Fitting a minibinder to a Vibrio cholerae agglutination protein

How do you grip a surface where greasy side chains sit among charged ones? This site on the agglutination protein of Vibrio cholerae is mostly helical, with leucines and aromatic rings interspersed with acids, bases and amides. A binder has to cover the oily parts without leaving the polar ones buried and unpartnered.

The target: MDLTLQQKQFLADHVDSASKTVVSYRKQYQIGQRTLLDLLNTENELFEARKDYLDARYAEQYAKYRVMNASGNLLDALRVDIPQEWTAKVEY

The starting minibinder, 77 residues long: MSKEEIREEVEELLENNGVTDISEEELEKLEKMLAFALEEAEILGSEEIAERGIERISDLIELIAEAKRKKREKASQ

Structure prediction before any mutation:
Amino acid sequence: MDLTLQQKQFLADHVDSASKTVVSYRKQYQIGQRTLLDLLNTENELFEARKDYLDARYAEQYAKYRVMNASGNLLDALRVDIPQEWTAKVEY
Amino acid sequence: MSKEEIREEVEELLENNGVTDISEEELEKLEKMLAFALEEAEILGSEEIAERGIERISDLIELIAEAKRKKREKASQ
Repeated sequence: MDLTLQQKQFLADHVDSASKTVVSYRKQYQIGQRTLLDLLNTENELFEARKDYLDARYAEQYAKYRVMNASGNLLDALRVDIPQEWTAKVEY
Repeated sequence: MSKEEIREEVEELLENNGVTDISEEELEKLEKMLAFALEEAEILGSEEIAERGIERISDLIELIAEAKRKKREKASQ
């Protein structure tokens, strides 16, 4: 596993922090204490953090299987695990 | 999905929820969210991920619609 534990933790922590900020900003928007644009910027930051994590995990998986799949089975080896929290319904 | 198709999808979601008074900048950010959700699903090869992403954006638009409705009701008092 070539992705360092520190890198994985940093990226996962960023997704978690962005998620919590989104939850807070949605509540603030609903009570009139946050602009819609502020909320949408925060929502976009969460998606960017998730993309950064996914890209890093995808690159890690590709590196692991590259040598094992020199005979042309590379596509089967590039499957990336999806964190379950990303597929869960978001509570508002 | 093309940029034009993404905008049409977002505009349809907004219309279906009765959302008005959305700025071009705000619309563009909603489009970016849908574009990212579709890209994520393509990378992961999962239609379920795409469906969940669209559902999240629809839920967000419903939240926006409710907040705007409440603001209009308060202003008319």

All structures and outcomes here are computed, and none has been measured. Each round applies several swaps to the reference, the best design so far, which stays in place unless a variant beats it. Residues belong to the binder unless marked as the target's.

Q: If the reference acquires Glu26Lys/Glu40Arg/Arg56His, which way does binding move?

A: Sharply downward, in the prediction, with no reliable bound arrangement. In helix 2, Glu26 lies against target Leu36 and Leu40, and Glu40 forms a salt bridge with target Arg50. An arginine at 40 plausibly turns that attraction into repulsion.

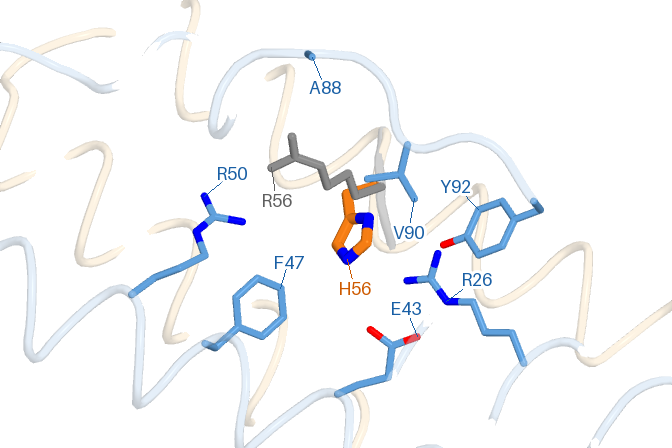
Arg56His overlaid on the reference pose near target Phe47 and Arg50, with the old side chain gray, the new one orange and target residues blue. Each close-up shows one of several predicted models, with close polar atoms joined by dashes; the text counts only contacts that most of the models share.

Q: Is Phe36Pro/Leu60Trp an upgrade?

A: No, a large predicted downgrade, with no convincing fit. Phe36 covers target Phe47, Arg50 and Lys51, while Leu60 in helix 3 meets target Glu43. Proline may disrupt helix 2, and tryptophan may be too bulky.

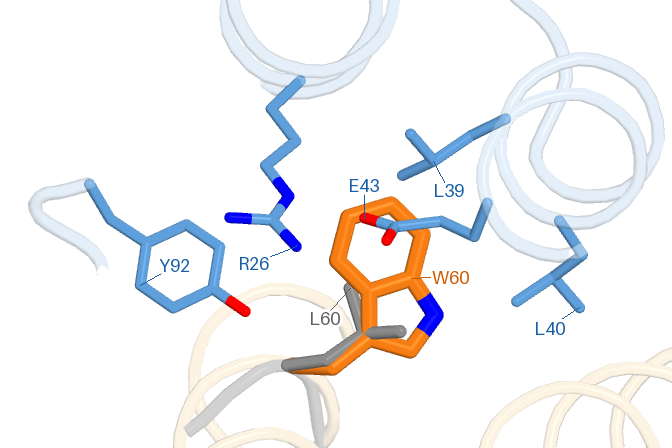
Leu60Trp overlaid on the reference pose near target Glu43 and Tyr92.

Q: Is binding better after Glu25Ile/Glu40Pro, or not?

A: It is predicted to be far worse, and the binder's placement becomes uncertain. Glu25 normally rests on target Leu37. Proline at 40 removes the charge partner of target Arg50 and probably strains the helix.

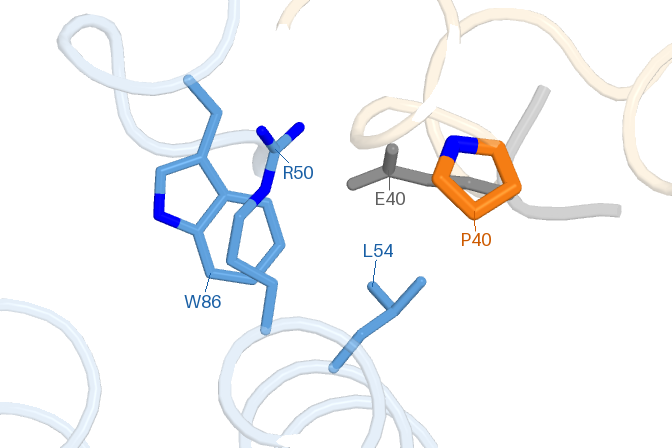
Glu40Pro overlaid on the reference pose near target Arg50 and Leu54.

Q: What is the verdict on Glu25Ala/Arg56Met/Asp59Glu: tighter, looser or the same?

A: Much looser, as modelled, with no dependable pose. Arg56 in helix 3 donates a hydrogen bond to the backbone of target Trp86. Methionine's side chain cannot, which may contribute.

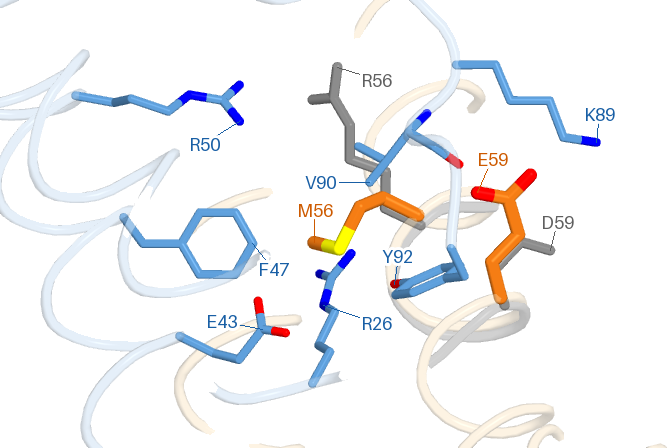
Arg56Met/Asp59Glu overlaid on the reference pose near target Arg26, Arg50 and Tyr92.

Q: Which binds more tightly, the Glu40Gln/Leu44Tyr variant or the reference?

A: The variant is predicted to, and it becomes the reference. Gln40 gives up the salt bridge to target Arg50 and settles against target Lys51 and Leu54. Where Leu44 touches target Leu54, Val80 and Ile82, Tyr44 meets target Leu54 and Tyr58 and hydrogen-bonds to target Asp55. A ring with a polar tip seems suited to this mixed patch, though neither swap is tested alone.

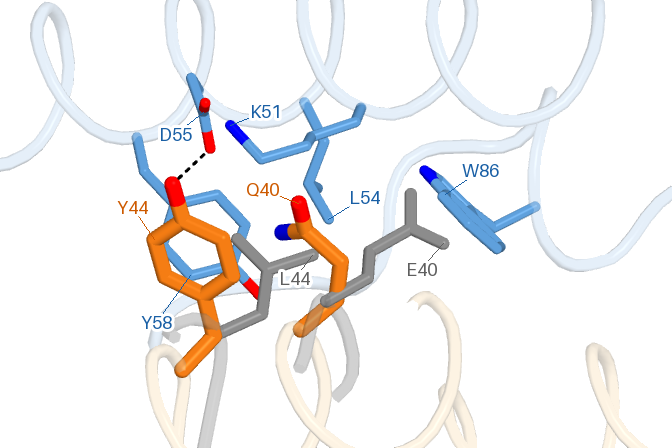
Glu40Gln/Leu44Tyr near target Leu54, Asp55 and Tyr58, with the old binder overlaid on the new pose.

Q: How would you characterise the effect of Leu30Ala/Arg56Lys?

A: Very unfavourable: predicted binding suffers, and no clear pose emerges. Leu30 touches target Leu40, and Arg56 now bonds to the backbone of target Trp86 and Ala88. Alanine offers less oily surface, and lysine probably cannot reproduce arginine's spread of hydrogen bonds.

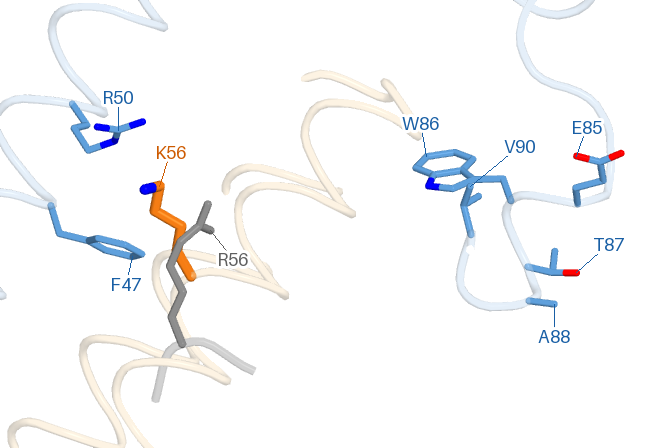
Arg56Lys near target Phe47, Trp86 and Ala88.

Q: Suppose the reference takes on Met33Ile/Arg52Ser. Where does binding go?

A: Downward, the prediction says. Ile33 keeps methionine's contacts with target Glu43 and Phe47, but Ser52 only grazes target Thr87, which arginine leans on. Tyr44 also packs less against target Asp55. Shorter side chains may simply fit less snugly.

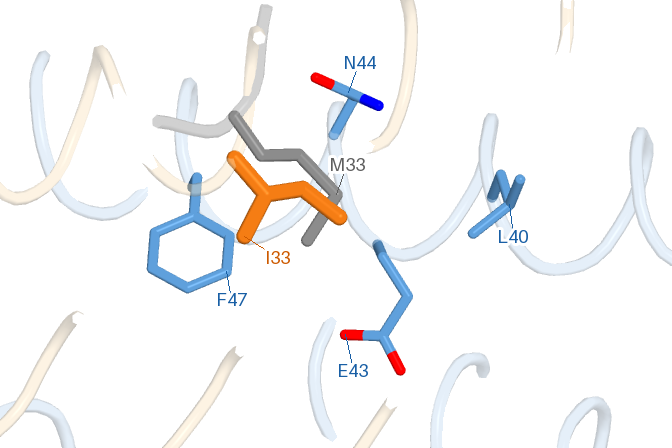
Met33Ile near target Glu43 and Phe47.

Q: Is Glu48Ser/Asp59Glu/Leu63Phe an upgrade?

A: Yes, a predicted upgrade, and these helix 3 swaps carry forward. Ser48 lets go of target Ile82, but Glu59, one carbon longer than aspartate, gains a salt bridge to target Arg26. Phe63 keeps leucine's contacts with target Arg26, Tyr29 and Gln30, trading target Tyr92 for Leu39. Asp59Glu also appears in the losing fourth round, so its companions matter.

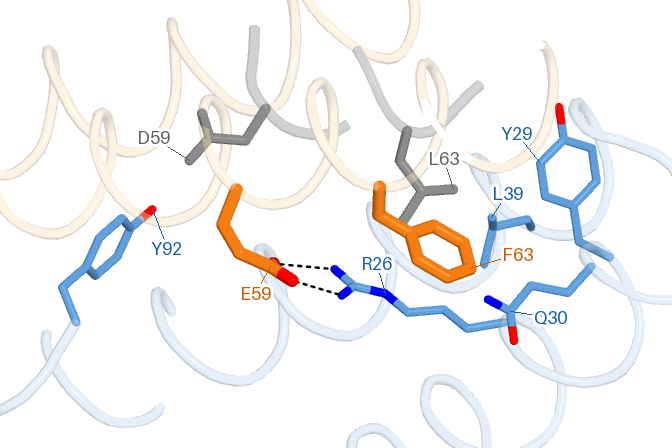
Asp59Glu/Leu63Phe near target Arg26, Tyr29 and Gln30.

Q: Does binding improve after Leu30Tyr/Phe36Arg/Leu60Trp?

A: No, it is computed to be far worse, without a trustworthy pose. Arginine puts positive charge where Phe36 meets target Phe47, Glu48 and Lys51. The larger rings at 30 and 60 may crowd target Leu40 and Glu43.

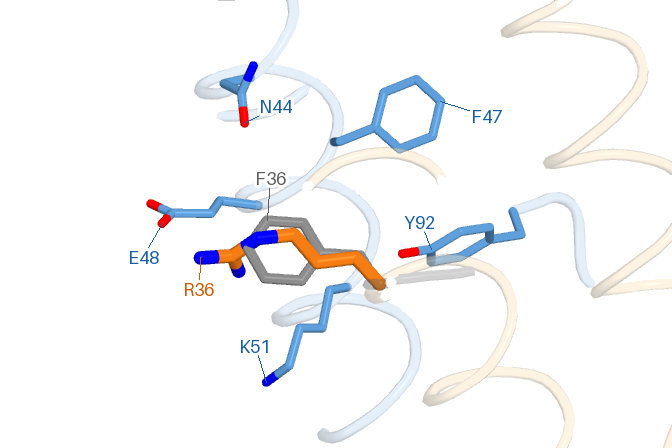
Phe36Arg overlaid on the reference pose near target Phe47 and Lys51.

Q: Tighter, looser or the same with Glu25Leu/Phe36Tyr/Tyr44His?

A: Much looser, by prediction, with no settled fit. Histidine may fall short of target Asp55, which Tyr44 reaches, and a hydroxyl at 36 may sit awkwardly beside target Phe47.

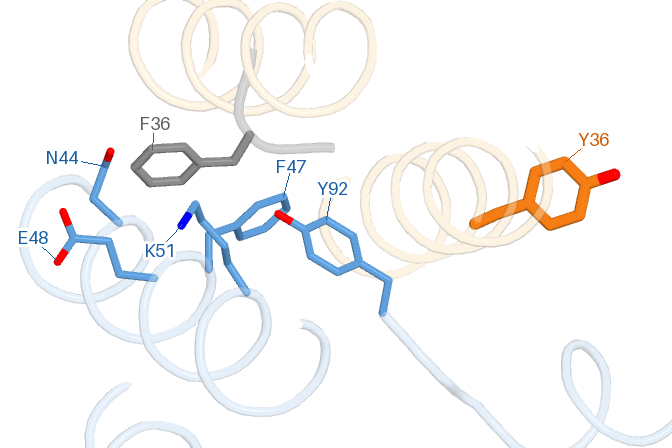
Phe36Tyr overlaid on the reference pose near target Phe47 and Glu48.

Q: Between Met33Leu/Tyr44Leu and the reference, which holds on more tightly?

A: The reference does, as modelled. Leu33 keeps methionine's partners, whereas Leu44 only brushes the target. The hydrogen bonds from Tyr44 and Gln40 to target Asp55 both vanish, making position 44 the likelier cause.

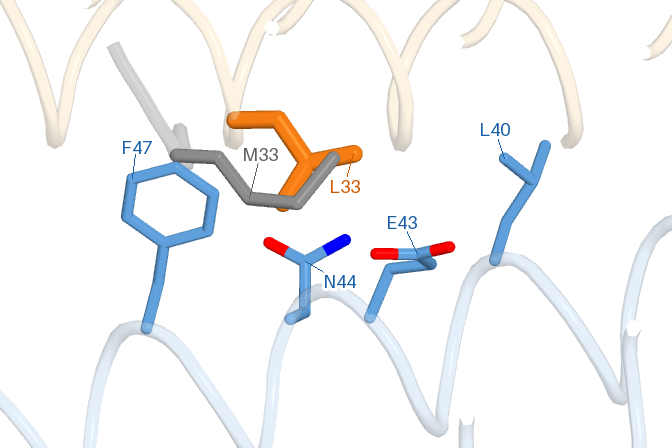
Met33Leu near target Glu43, Asn44 and Phe47.

Q: What effect does Glu26Gln/Glu59Leu/Leu60Gln have?

A: A strongly unfavourable one in the prediction, which leaves the pose unresolved. Leucine cannot replace Glu59's salt bridge to target Arg26, and glutamine may pack against target Glu43 less well than Leu60.

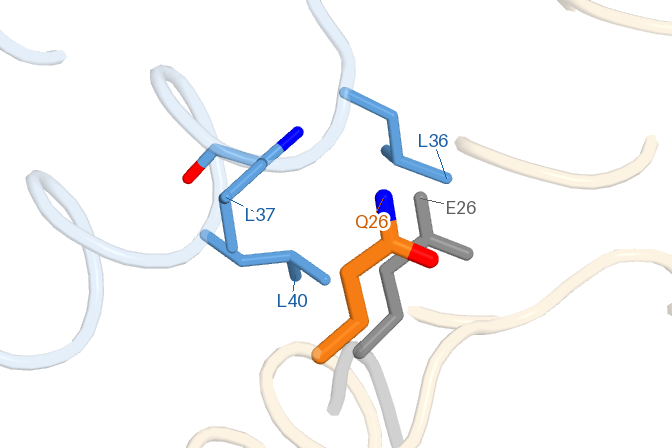
Glu26Gln near target Leu36, Leu37 and Leu40.

Q: If the reference acquires Tyr44Ala/Ser48Ala/Arg56Leu, which way does binding move?

A: Downward is the expectation. Ala48 picks up target Ile82, but Ala44 retains only target Tyr58. Leu56 keeps target Phe47 while losing arginine's hydrogen bond, now to the backbone of target Tyr92. Oily contact alone apparently does not compensate.

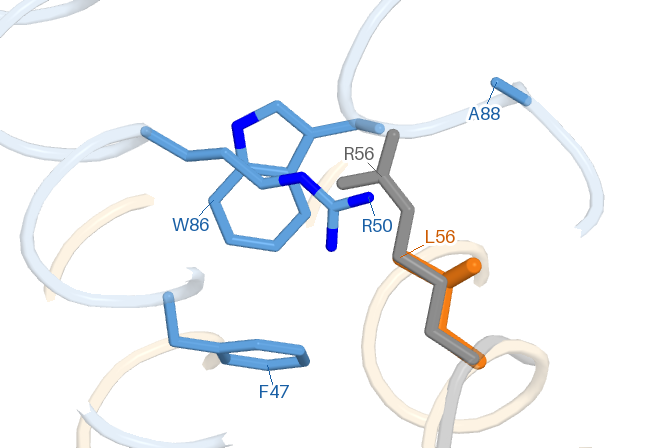
Arg56Leu near target Phe47 and Arg50, with the old binder overlaid on the new pose.

Q: Does Glu26Lys/Tyr44His/Ala67Gly count as an upgrade?

A: No, a steep predicted downgrade, with no credible placement. It reverses a charge beside target Leu36 and Leu40 and again removes Tyr44's hydroxyl. Glycine also deletes the methyl resting on target Tyr29 and may loosen helix 3.

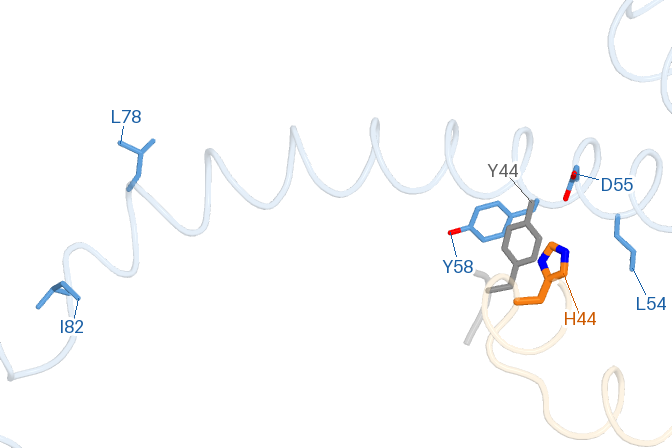
Tyr44His near target Leu54, Asp55 and Tyr58.

Q: Is binding better after Glu26Gln/Tyr44Phe/Leu60Ala, or not?

A: It is predicted to be worse. Gln26 keeps the same neighbours. Phe44 still touches target Leu54 and Tyr58 but cannot hydrogen-bond to target Asp55, and Ala60 scarcely reaches target Glu43. Either loss could matter.

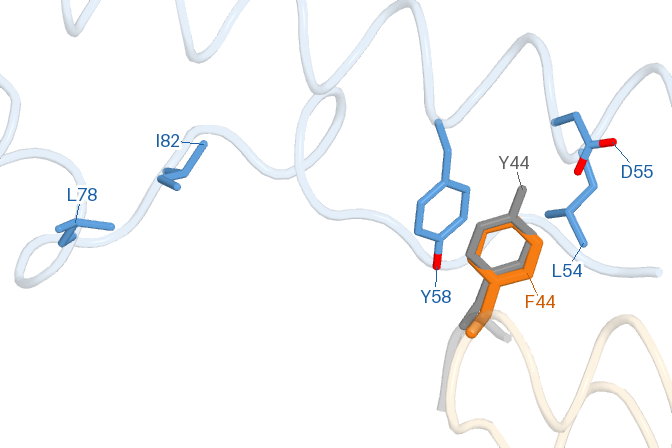
Tyr44Phe near target Leu54, Asp55 and Tyr58.

Q: What is the verdict on Tyr44Asn/Glu59Asp?

A: Looser, as computed. Asn44 only skims target Leu54 and Tyr58, and Asp59 loses the salt bridge to target Arg26. Polarity and charge seem of little use without the length to deliver them.

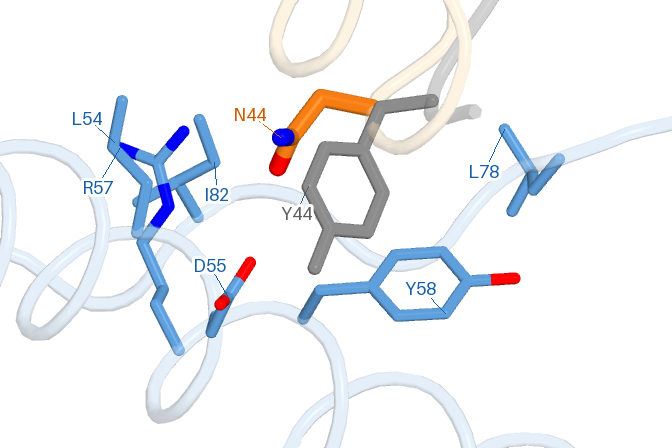
Tyr44Asn near target Leu54, Asp55 and Tyr58.

Q: Which binds more tightly, Glu26Ser/Ser46Asp/Leu60Asp or the reference?

A: The reference, by a wide predicted margin, and the variant finds no firm pose. Ser46 sits in a loop without lasting target contact. Likelier causes are the shorter reach of Ser26 and an acid at 60 facing target Glu43.

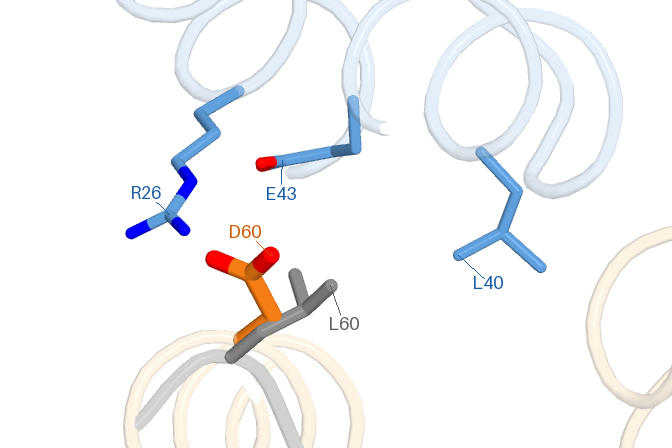
Leu60Asp overlaid on the reference pose near target Arg26 and Glu43.

Q: How would you characterise Lys32Asn/Phe36Ile/Ile64Leu?

A: Favourable: predicted binding improves, and this becomes the reference. Asn32 exchanges a salt bridge with target Glu48 for a hydrogen bond to target Asn44. Ile36 keeps the ring's contacts with target Phe47, Glu48 and Lys51, and Leu64 adds target Tyr29 while holding target Leu36. The credit cannot be divided.

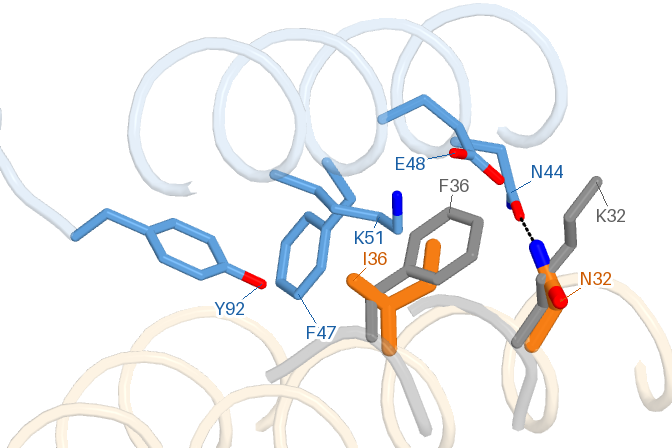
Lys32Asn/Phe36Ile near target Asn44, Phe47 and Glu48.

Q: Suppose the reference takes on Met33Glu/Ile57Leu/Phe63Tyr. Where does binding go?

A: Far downward, in the prediction, with no secure pose. Met33 and Ile57 both touch target Phe47, and Phe63 rests on target Tyr29. Glutamate at 33 would bring charge into an oily contact beside target Glu43, a plausible mismatch.

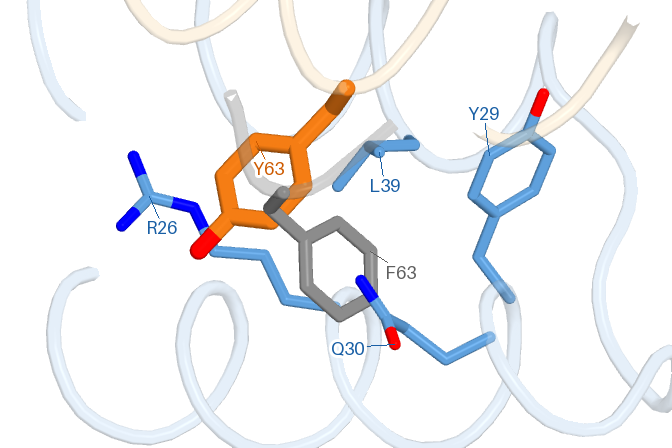
Phe63Tyr near target Arg26, Tyr29 and Gln30.

The best design comes from round eighteen and is predicted to bind far better than the start, with a confidently modelled interface. It carries Lys32Asn/Phe36Ile/Glu40Gln/Leu44Tyr/Glu48Ser/Asp59Glu/Leu63Phe/Ile64Leu.

Its sequence: MSKEEIREEVEELLENNGVTDISEEELEKLENMLAIALEQAEIYGSESIAERGIERISELIEFLAEAKRKKREKASQ

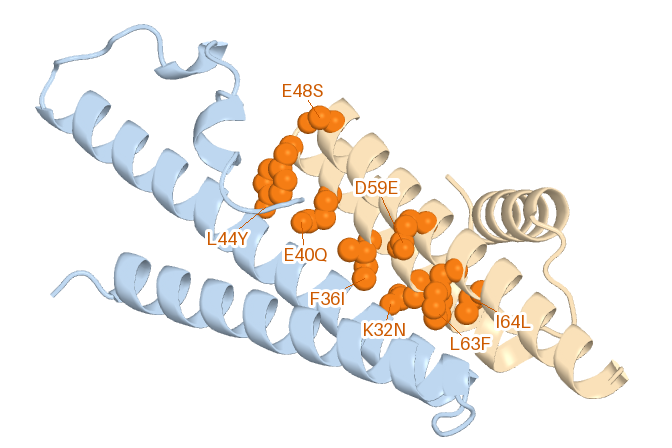
The final complex, with the target pale blue, the binder pale orange and side chains that differ from the start as orange spheres.

What does this target want? Because swaps always come in groups, each preference is an inference. The predictions favor an oily strip across helices 2 and 3: Leu30 on target Leu40; Met33, Ile36 and Ile57 around target Phe47; Leu60 against target Glu43; and Phe63 and Leu64 at target Tyr29.

Alongside it, they favor polar groups that reach their partners: Tyr44 and Gln40 to target Asp55, Glu59 to target Arg26, and Asn32 to target Asn44, with Arg56 lying along target Phe47 and Tyr92. They disfavor variants that put proline in helix 2, add charge to the oily strip, or replace Glu26, Tyr44, Arg56 or Leu60.